The target is a halobacterial output domain-containing protein from Haladaptatus: MERMSERGTTATIPVKNGRVSEAVIRAVADAAEVDPADMTPLYDIIDPDALDRLFRPTSSVTREVESSINFTMAGCEVVVSDNRTVSATLLSQVEA

The starting design was a 91-residue minibinder: SNLSVDELVEKMKELVNEGPTMNLDKAMEYIKEFKKLSDSEQEEVVKKMEKKLKELEKEEEEGDEEIEIRKKQYLFFILLLRKYIERKRNQ

Computed backbone of the complex, before any changes:
């Protein structure tokens, strides 16, 4: 299945010293062009503290294989990667 | 319909083993089933997942990136389950 021809709005935030949970909120709000206050709270989807703990900044090198998680929020596909990059892509459906 | 403790643990293990990316939407579906369990059954699920993490730690070989990824994903899942139990207890 190919959805690649749609170019939904994508927001990508590399997180240096902040919280990935805050970056998720910003990325989704940017990609969906909505006010964060009008979004379903991240807490209803995943515990923000758990997310932040899993992706804490470390001095250790990420191994050759990076892990990530993905989920859907406010109509966006969100990917949080071990390199602390958060991306949100507004999903769209191609209609006839 | 309700999943038994063992069935739920097996599904969580299958999700962890699917690869380096974990689909959290699917994980949350299993957490919904976890929430239906009694307090003692919830603790049993967490203990079984913790046991699997300990087994991976014992078989750890230096530089095995797949084992490290699985350990991280088990730890993340366990953290989600423990946080739910703690929040419920504190309400």
């Amino acid at each position: 299945m190919e959805r690649m021809s749609e170019r939904g709005t994508t927001a990508t935030i590399p997180v240096k010293n902040g919280r990935v949970s805050e970056a998720v909120i910003r990325a989704v709000a940017d990609a969906a062009e909505v006010d964060p206050a009008d979004m379903t709270p991240l807490y209803d989807i995943i515990d923000p503290d758990a997310l932040d703990r899993l992706f804490r900044p470390t001095s250790s090198v990420t191994r050759e294989v990076e892990s990530s998680i993905n989920f859907t929020m406010a109509g966006c596909e969100v990917v949080v990667s071990d390199n602390r990059t958060v991306s949100a892509t507004l999903l769209s459906q191609v209609e006839a | 319909s309700n999943l038994s403790v063992d069935e739920l643990v097996e599904k969580m293990k299958e999700l962890v083993n699917e690869g380096p990316t974990m689909n959290l939407d699917k994980a949350m579906e299993y957490i919904k089933e976890f929430k239906k369990l009694s307090d003692s059954e919830q603790e049993e699920v967490v203990k079984k997942m913790e046991k699997k993490l300990k087994e991976l730690e014992k078989e750890e070989e230096e530089g095995d990136e797949e084992i490290e990824i699985r350990k991280k994903q088990y730890l993340f899942f366990i953290l989600l389950l423990r946080k739910y139990i703690e929040r419920k207890r504190n309400q």

The site had two parts. An exposed target strand, Ser68 to Thr72, offered hydrogen bonds to binder residues 20 to 25. Beside it, the binder's fourth helix lay across a hydrophobic patch formed by the target's Ile46, Ala50 and Leu54, with charged residues around the rim. All structures and effects here were computed rather than measured, by predicting each complex and comparing the interfaces. Each variant was judged against the reference, the best design up to that point.

The first variant changed proline 20 to asparagine and lysine 72 to arginine. The proline had rested against target Val65 and Ser67, while the lysine had touched target Leu54 and formed a salt bridge with Asp82. Predicted binding was stronger, and both changes were kept. Asn20 preserved a backbone hydrogen bond to target Ser68. Arg72 kept the bridge and added a hydrogen bond to target Ser67, a plausible benefit of its branched tip, though neither change was tested alone.

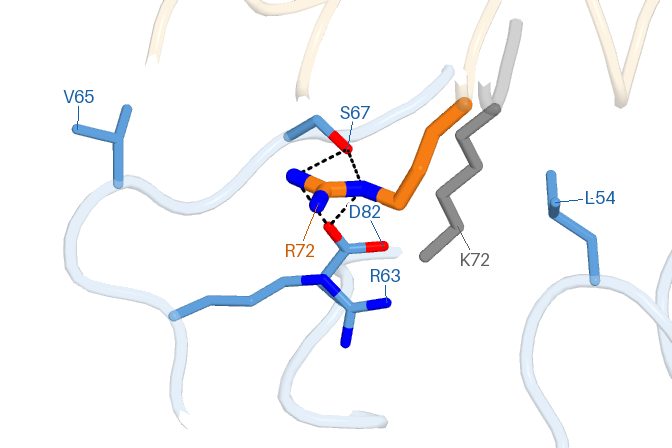
Lysine 72 to arginine, with the old side chain in gray, the new one in orange, and target residues including Ser67 and Asp82 in blue. In every panel, a dashed line is a polar contact in that particular model; the discussion ignores those that don't recur across predictions.

Next came methionine 22 to tyrosine and aspartate 25 to tyrosine. The methionine's backbone had paired with target Ser68 and Asn70, and the aspartate had hydrogen-bonded to target Thr72. Computed binding went down sharply. The model could not place the binder reliably, so it is only a guess that the rings crowded the strand pairing.

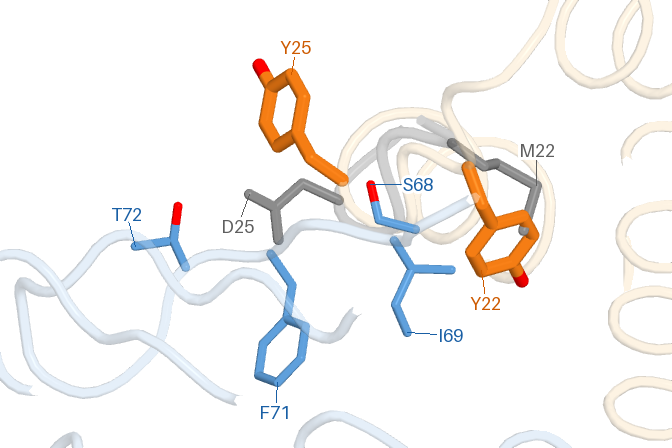
Methionine 22 and aspartate 25 to tyrosine, overlaid on the earlier pose beside target Ser68, Ile69, Phe71 and Thr72.

Changing leucine 24 to glycine removed a side chain that had leaned on target Ile46 and Phe71. The predicted effect was positive, making this the reference. Gly24 still bonded to target Asn70 through its backbone, and binder Lys83 gained a salt bridge to target Asp49. Glycine's small size and flexibility may have let the chain settle more comfortably against the strand.

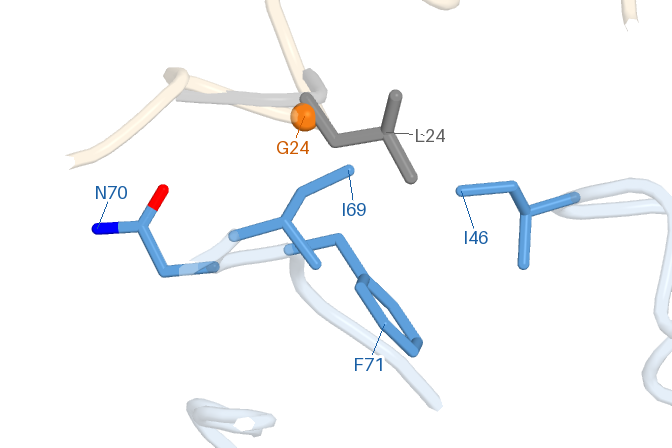
Leucine 24 to glycine, near target Ile46, Asn70 and Phe71.

Aspartate 25 to tyrosine was then tried alone, replacing the side chain that lay against target Phe71 and bonded to Thr72. By the model, this variant was far less likely to bind. Tyr25 only grazed target Glu77 and Leu91, and binder Met22 lost its backbone bonds to the target strand. A bulky ring here apparently disrupted the neighboring pairing too.

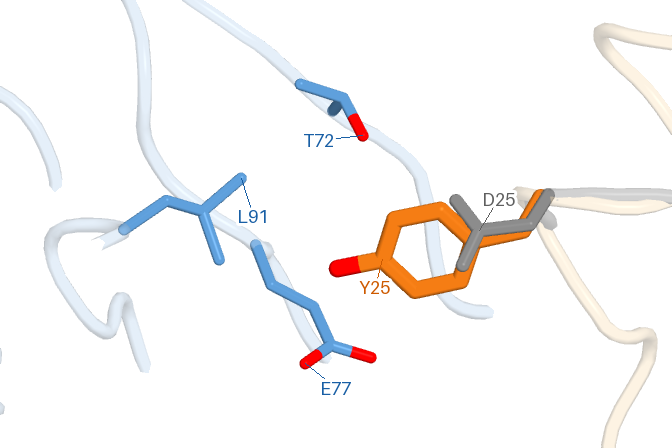
Aspartate 25 to tyrosine, with the old binder overlaid on the new pose, near target Thr72, Glu77 and Leu91.

Another variant combined asparagine 23 to aspartate with leucine 75 to glutamate. The asparagine had only brushed target Asn70, and the leucine had no consistent partner. Computed binding went up, and both were carried forward. Asp23 remained peripheral, while Glu75 formed a salt bridge with target Arg56. Binder Lys83 also gained a bridge to target Asp47, as binder Arg72 lost its own. Better charge matching around the rim is a reasonable reading.

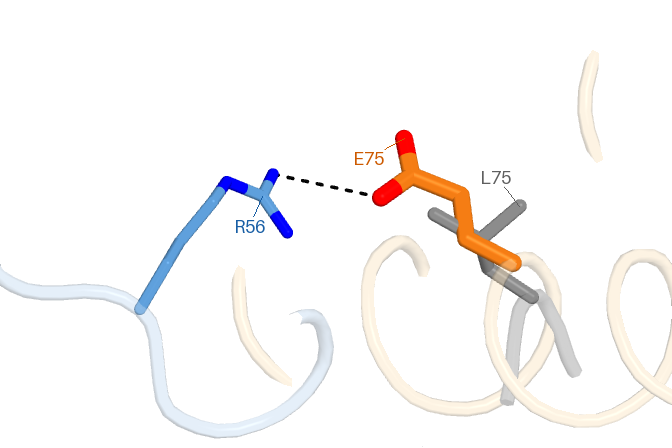
Leucine 75 to glutamate, beside target Arg56.

Glycine 24 to asparagine was paired with phenylalanine 76 to tyrosine. The glycine had bonded to target Asn70, and the phenylalanine had covered the hydrophobic patch. Predicted binding was weaker. Asn24 pressed on target Ile46 and Phe71, much as leucine had, while Tyr76 kept the ring's contacts. Either renewed bulk at 24 or a hydroxyl in oily surroundings could have been responsible.

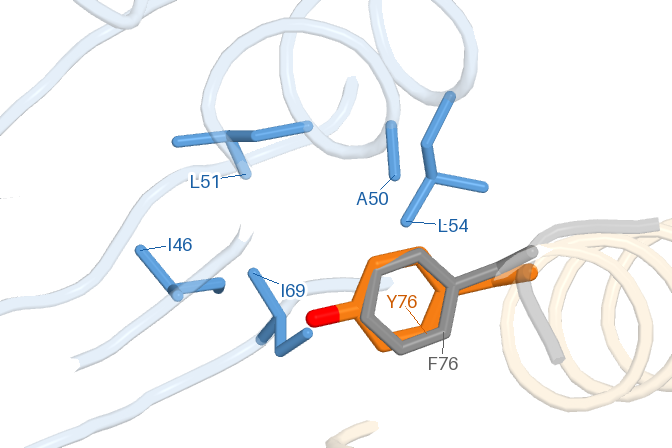
Phenylalanine 76 to tyrosine, among target Ile46, Ala50, Leu54 and Ile69.

On its own, phenylalanine 76 to arginine replaced the ring touching target Ile46, Ala50, Leu54 and Ile69. The predicted effect was negative. The binder shifted, and Arg76 reached target Ser67 and Asp82 for a hydrogen bond and a salt bridge. These polar gains seemingly did not repay leaving much of the patch.

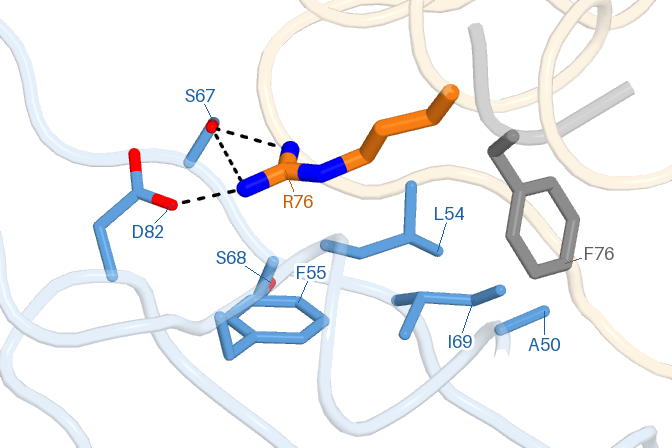
Phenylalanine 76 to arginine, with target Leu54, Phe55, Ser67 and Asp82.

Aspartate 23 to leucine and glutamine 73 to histidine altered residues that had only skimmed target Asn70 and Leu54, respectively. Computed binding fell. Both replacements also made little contact, which leaves the result without a local explanation. Indirect effects may have mattered, since the bridges to target Arg56 and Asp47 disappeared.

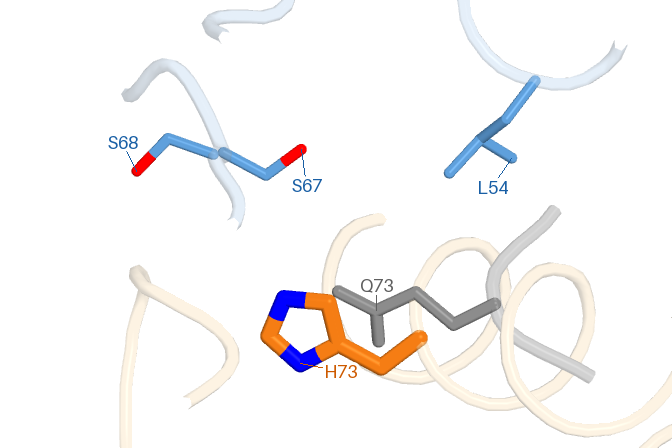
Glutamine 73 to histidine, near target Leu54, Ser67 and Ser68.

The next changes were glutamate 75 to glutamine and lysine 83 to glutamate. The old glutamate had paired with target Arg56, and the lysine with target Asp47 and Asp49. Predicted binding was about the same, so the reference stayed. Those bridges were gone, but Glu83 found target Arg53. A rim carrying both charges may offer alternative partners.

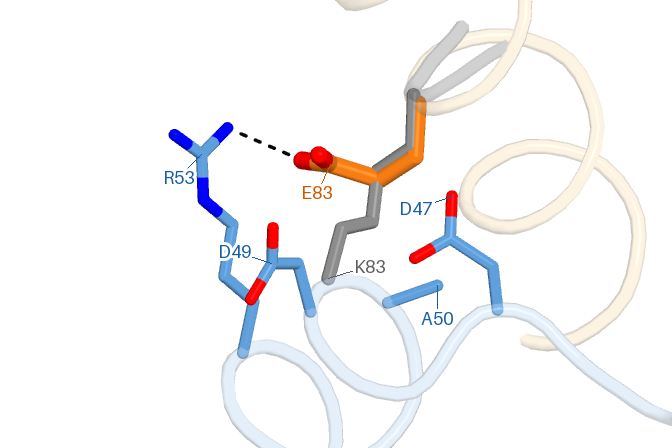
Lysine 83 to glutamate, with the old binder overlaid on the new pose, beside target Asp47, Asp49 and Arg53.

Isoleucine 69 to phenylalanine came with lysine 83 to tyrosine. The isoleucine had sat against target Val65 and Ser67, and the lysine had bridged to target Asp47 and Asp49. Predicted binding was much weaker. Of those partners, Phe69 retained only Ser67, and Tyr83 touched Asp47 without pairing charges. The bridge to target Arg56 also vanished, so packing and charge losses may have added up.

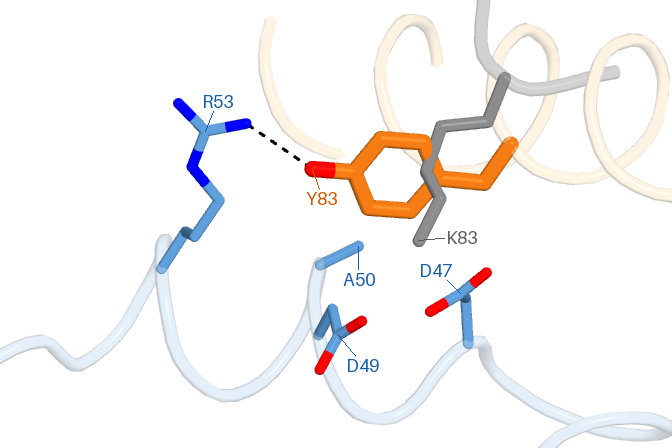
Lysine 83 to tyrosine, near target Asp47, Asp49 and Arg53.

Methionine 22 to alanine and leucine 80 to isoleucine followed. The methionine had paired with the target strand and touched its Ile69, while the leucine had met target Asp47 and Ala50. Computed binding held steady, and neither was adopted. The replacements preserved those contacts, suggesting that position 22 did not need methionine's length.

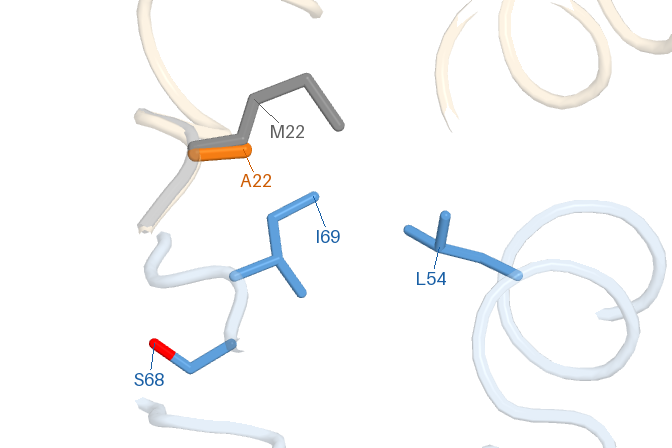
Methionine 22 to alanine, with target Leu54, Ser68 and Ile69.

Asparagine 20 to serine and aspartate 25 to alanine changed both ends of the paired segment, where the old residues had contacted target Ser67 and Ser68, and Phe71 and Thr72. The model judged this variant less likely to bind. Ser20 kept its backbone bond, but Ala25 lost the hydrogen bonds to target Thr72. That loss is a likely cause, though it was not isolated.

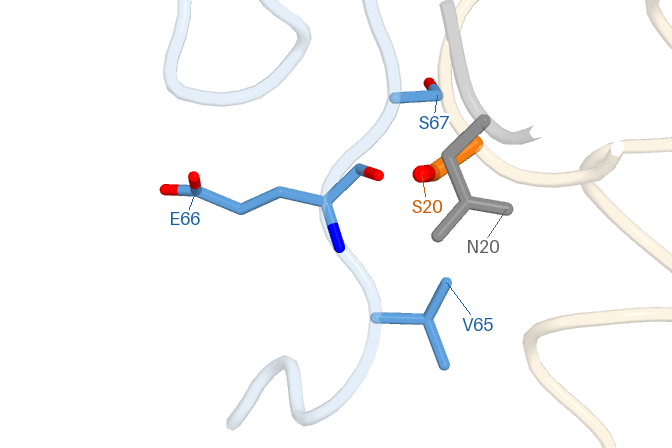
Asparagine 20 to serine, beside target Val65, Glu66 and Ser67.

Phenylalanine 76 to aspartate was tried with arginine 87 to lysine. The ring had occupied the hydrophobic patch, whereas the arginine had no lasting contact in the reference. The predicted effect was strongly negative. Asp76 touched only target Leu54, and Lys87 scarcely reached target Asp49. A short, charged side chain was probably a poor cover for that nonpolar surface.

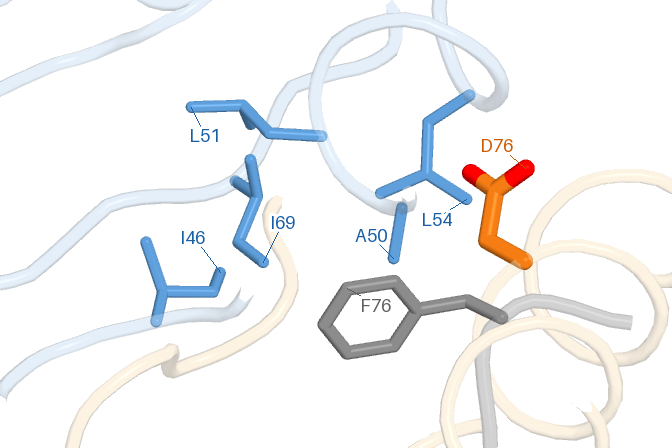
Phenylalanine 76 to aspartate, among target Ile46, Ala50 and Leu54.

Leucine 80 to alanine shortened a side chain resting on target Asp47 and Ala50. Predicted binding was essentially unchanged, and the leucine stayed. Ala80 hardly reached either residue, so this packing seems to have been dispensable, or offset by small adjustments nearby.

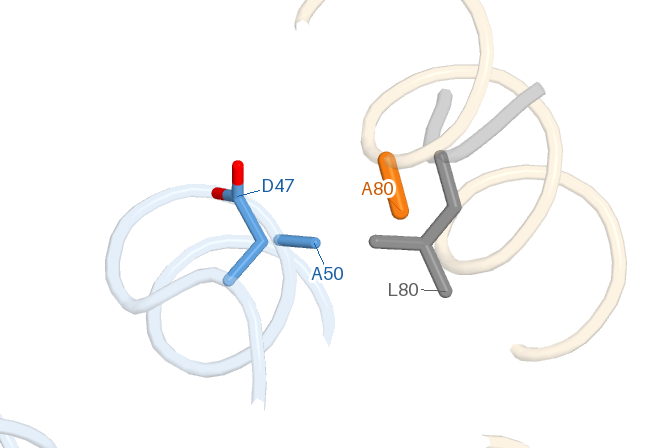
Leucine 80 to alanine, beside target Asp47 and Ala50.

The binder's isoleucine 69 to lysine put a charge where a hydrophobic side chain had met target Val65 and Ser67. Computed binding went down. Lys69 kept only the Ser67 contact, and binder Glu75 lost its bridge to target Arg56. The cost may have come from these losses together.

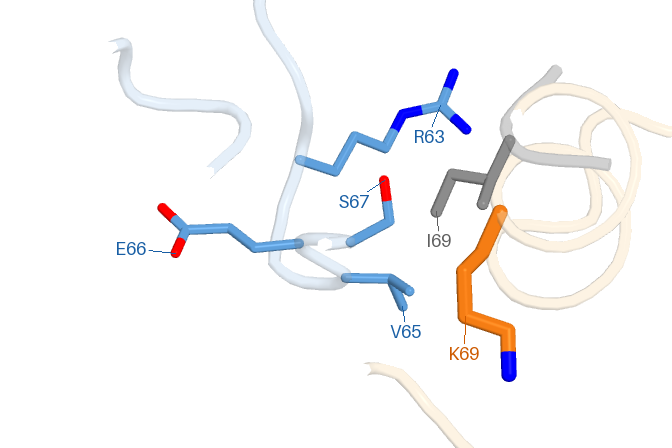
Isoleucine 69 to lysine, near target Arg63, Val65 and Ser67.

Methionine 22 to glycine and phenylalanine 76 to valine trimmed residues lying on the target strand and the hydrophobic patch, respectively. The variant was far less likely to bind, by the model, and no dependable arrangement emerged. Glycine may have loosened the strand, or valine may have underfilled the patch, but there were no reliable contacts to check.

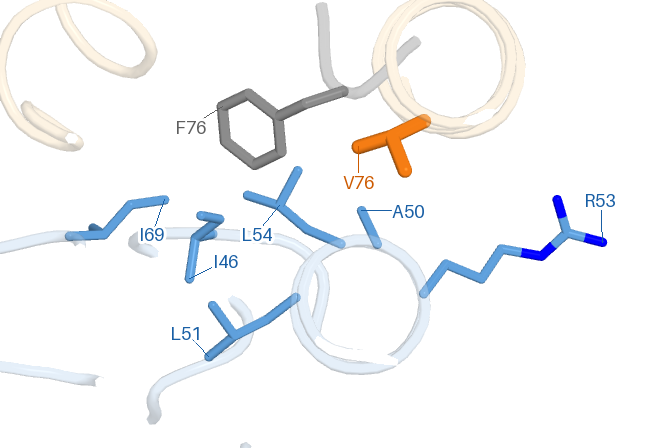
Phenylalanine 76 to valine, with target Ile46, Ala50 and Leu54.

Glutamate 68 to alanine accompanied isoleucine 69 to arginine. The glutamate had grazed target Arg63, and the isoleucine had contacted target Val65 and Ser67. The predicted effect was neutral, leaving the reference in place. Like lysine, Arg69 gave up Val65, so that loss alone cannot explain the earlier decline. This time the bridge to target Arg56 survived, which may have helped.

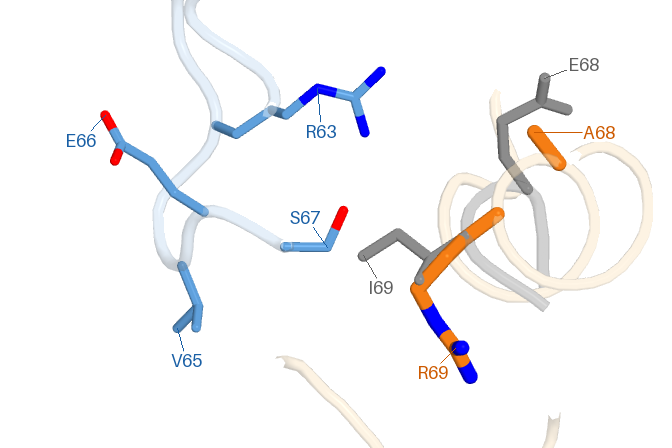
Isoleucine 69 to arginine and glutamate 68 to alanine, near target Arg63, Val65 and Ser67.

Aspartate 25 to asparagine was combined with glutamine 73 to arginine. The aspartate had bonded to target Thr72, while the glutamine had lightly brushed target Leu54. Predicted binding was stronger, and both entered the reference. Asn25 preserved the hydrogen bonds without a charge, and Arg73 added one to target Ser67. Either change, or both, could account for the gain.

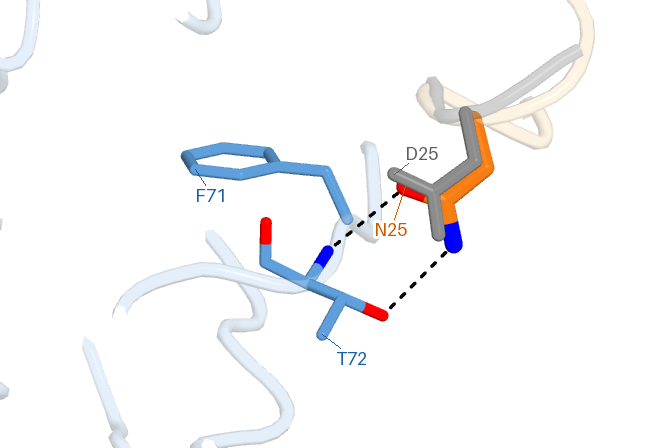
Aspartate 25 to asparagine, beside target Phe71 and Thr72.

Methionine 28 to alanine and leucine 79 to valine reduced side chains that had touched target Ile46 and Ala50, respectively. Computed binding dropped. Ala28 no longer reached Ile46, while Val79 kept Ala50 and added target Arg53. Thinner coverage at the edge of the patch is one possible reason, and valine's poorer fit in helices is another.

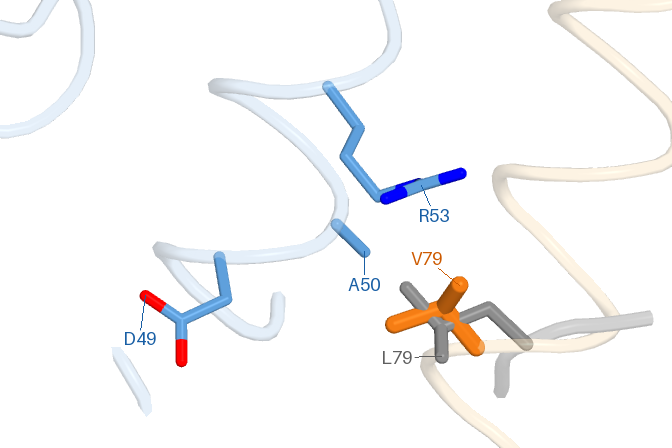
Leucine 79 to valine, near target Asp49, Ala50 and Arg53.

The best design overall carried Asn20, Asp23, Gly24, Asn25, Arg72, Arg73 and Glu75. Its predicted binding was far stronger than the starting design's, and its interface was modelled with confidence.

Its sequence was: SNLSVDELVEKMKELVNEGNTMDGNKAMEYIKEFKKLSDSEQEEVVKKMEKKLKELEKEEEEGDEEIEIRKRRYEFFILLLRKYIERKRNQ

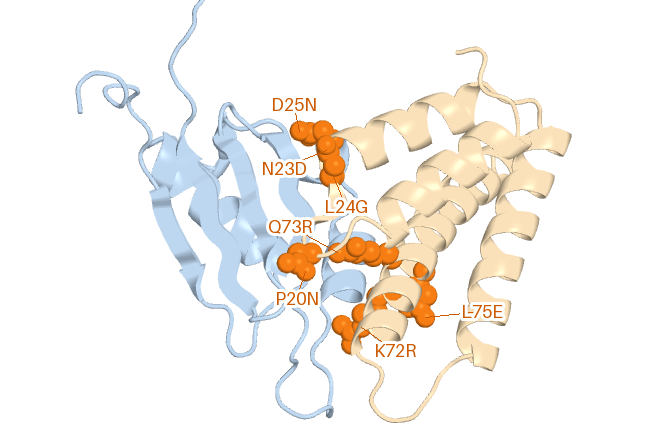
The whole final complex, with the target in pale blue, the binder in pale orange, and side chains that differ from the start as orange spheres.

Against this target, the predictions favor a binder whose backbone at positions 20, 22 and 24 pairs with target Ser68 and Asn70. They prefer glycine at 24, accept methionine or alanine at 22, and call for a compact hydrogen-bonding side chain at 25, asparagine or aspartate, to meet target Thr72. Over the hydrophobic patch they favor phenylalanine at binder position 76, possibly supported by Met28 and Leu79, while position 80 is forgiving.

At the rim, the favored binder has long, charged side chains: arginines at 72 and 73 for hydrogen bonds, Glu75 facing target Arg56, and Lys83 facing target Asp47 and Asp49, although another charge arrangement did about as well. The predictions argue against tyrosine at 25, bulk at 24, small or charged residues at 76, and giving up the rim's salt bridges without a replacement.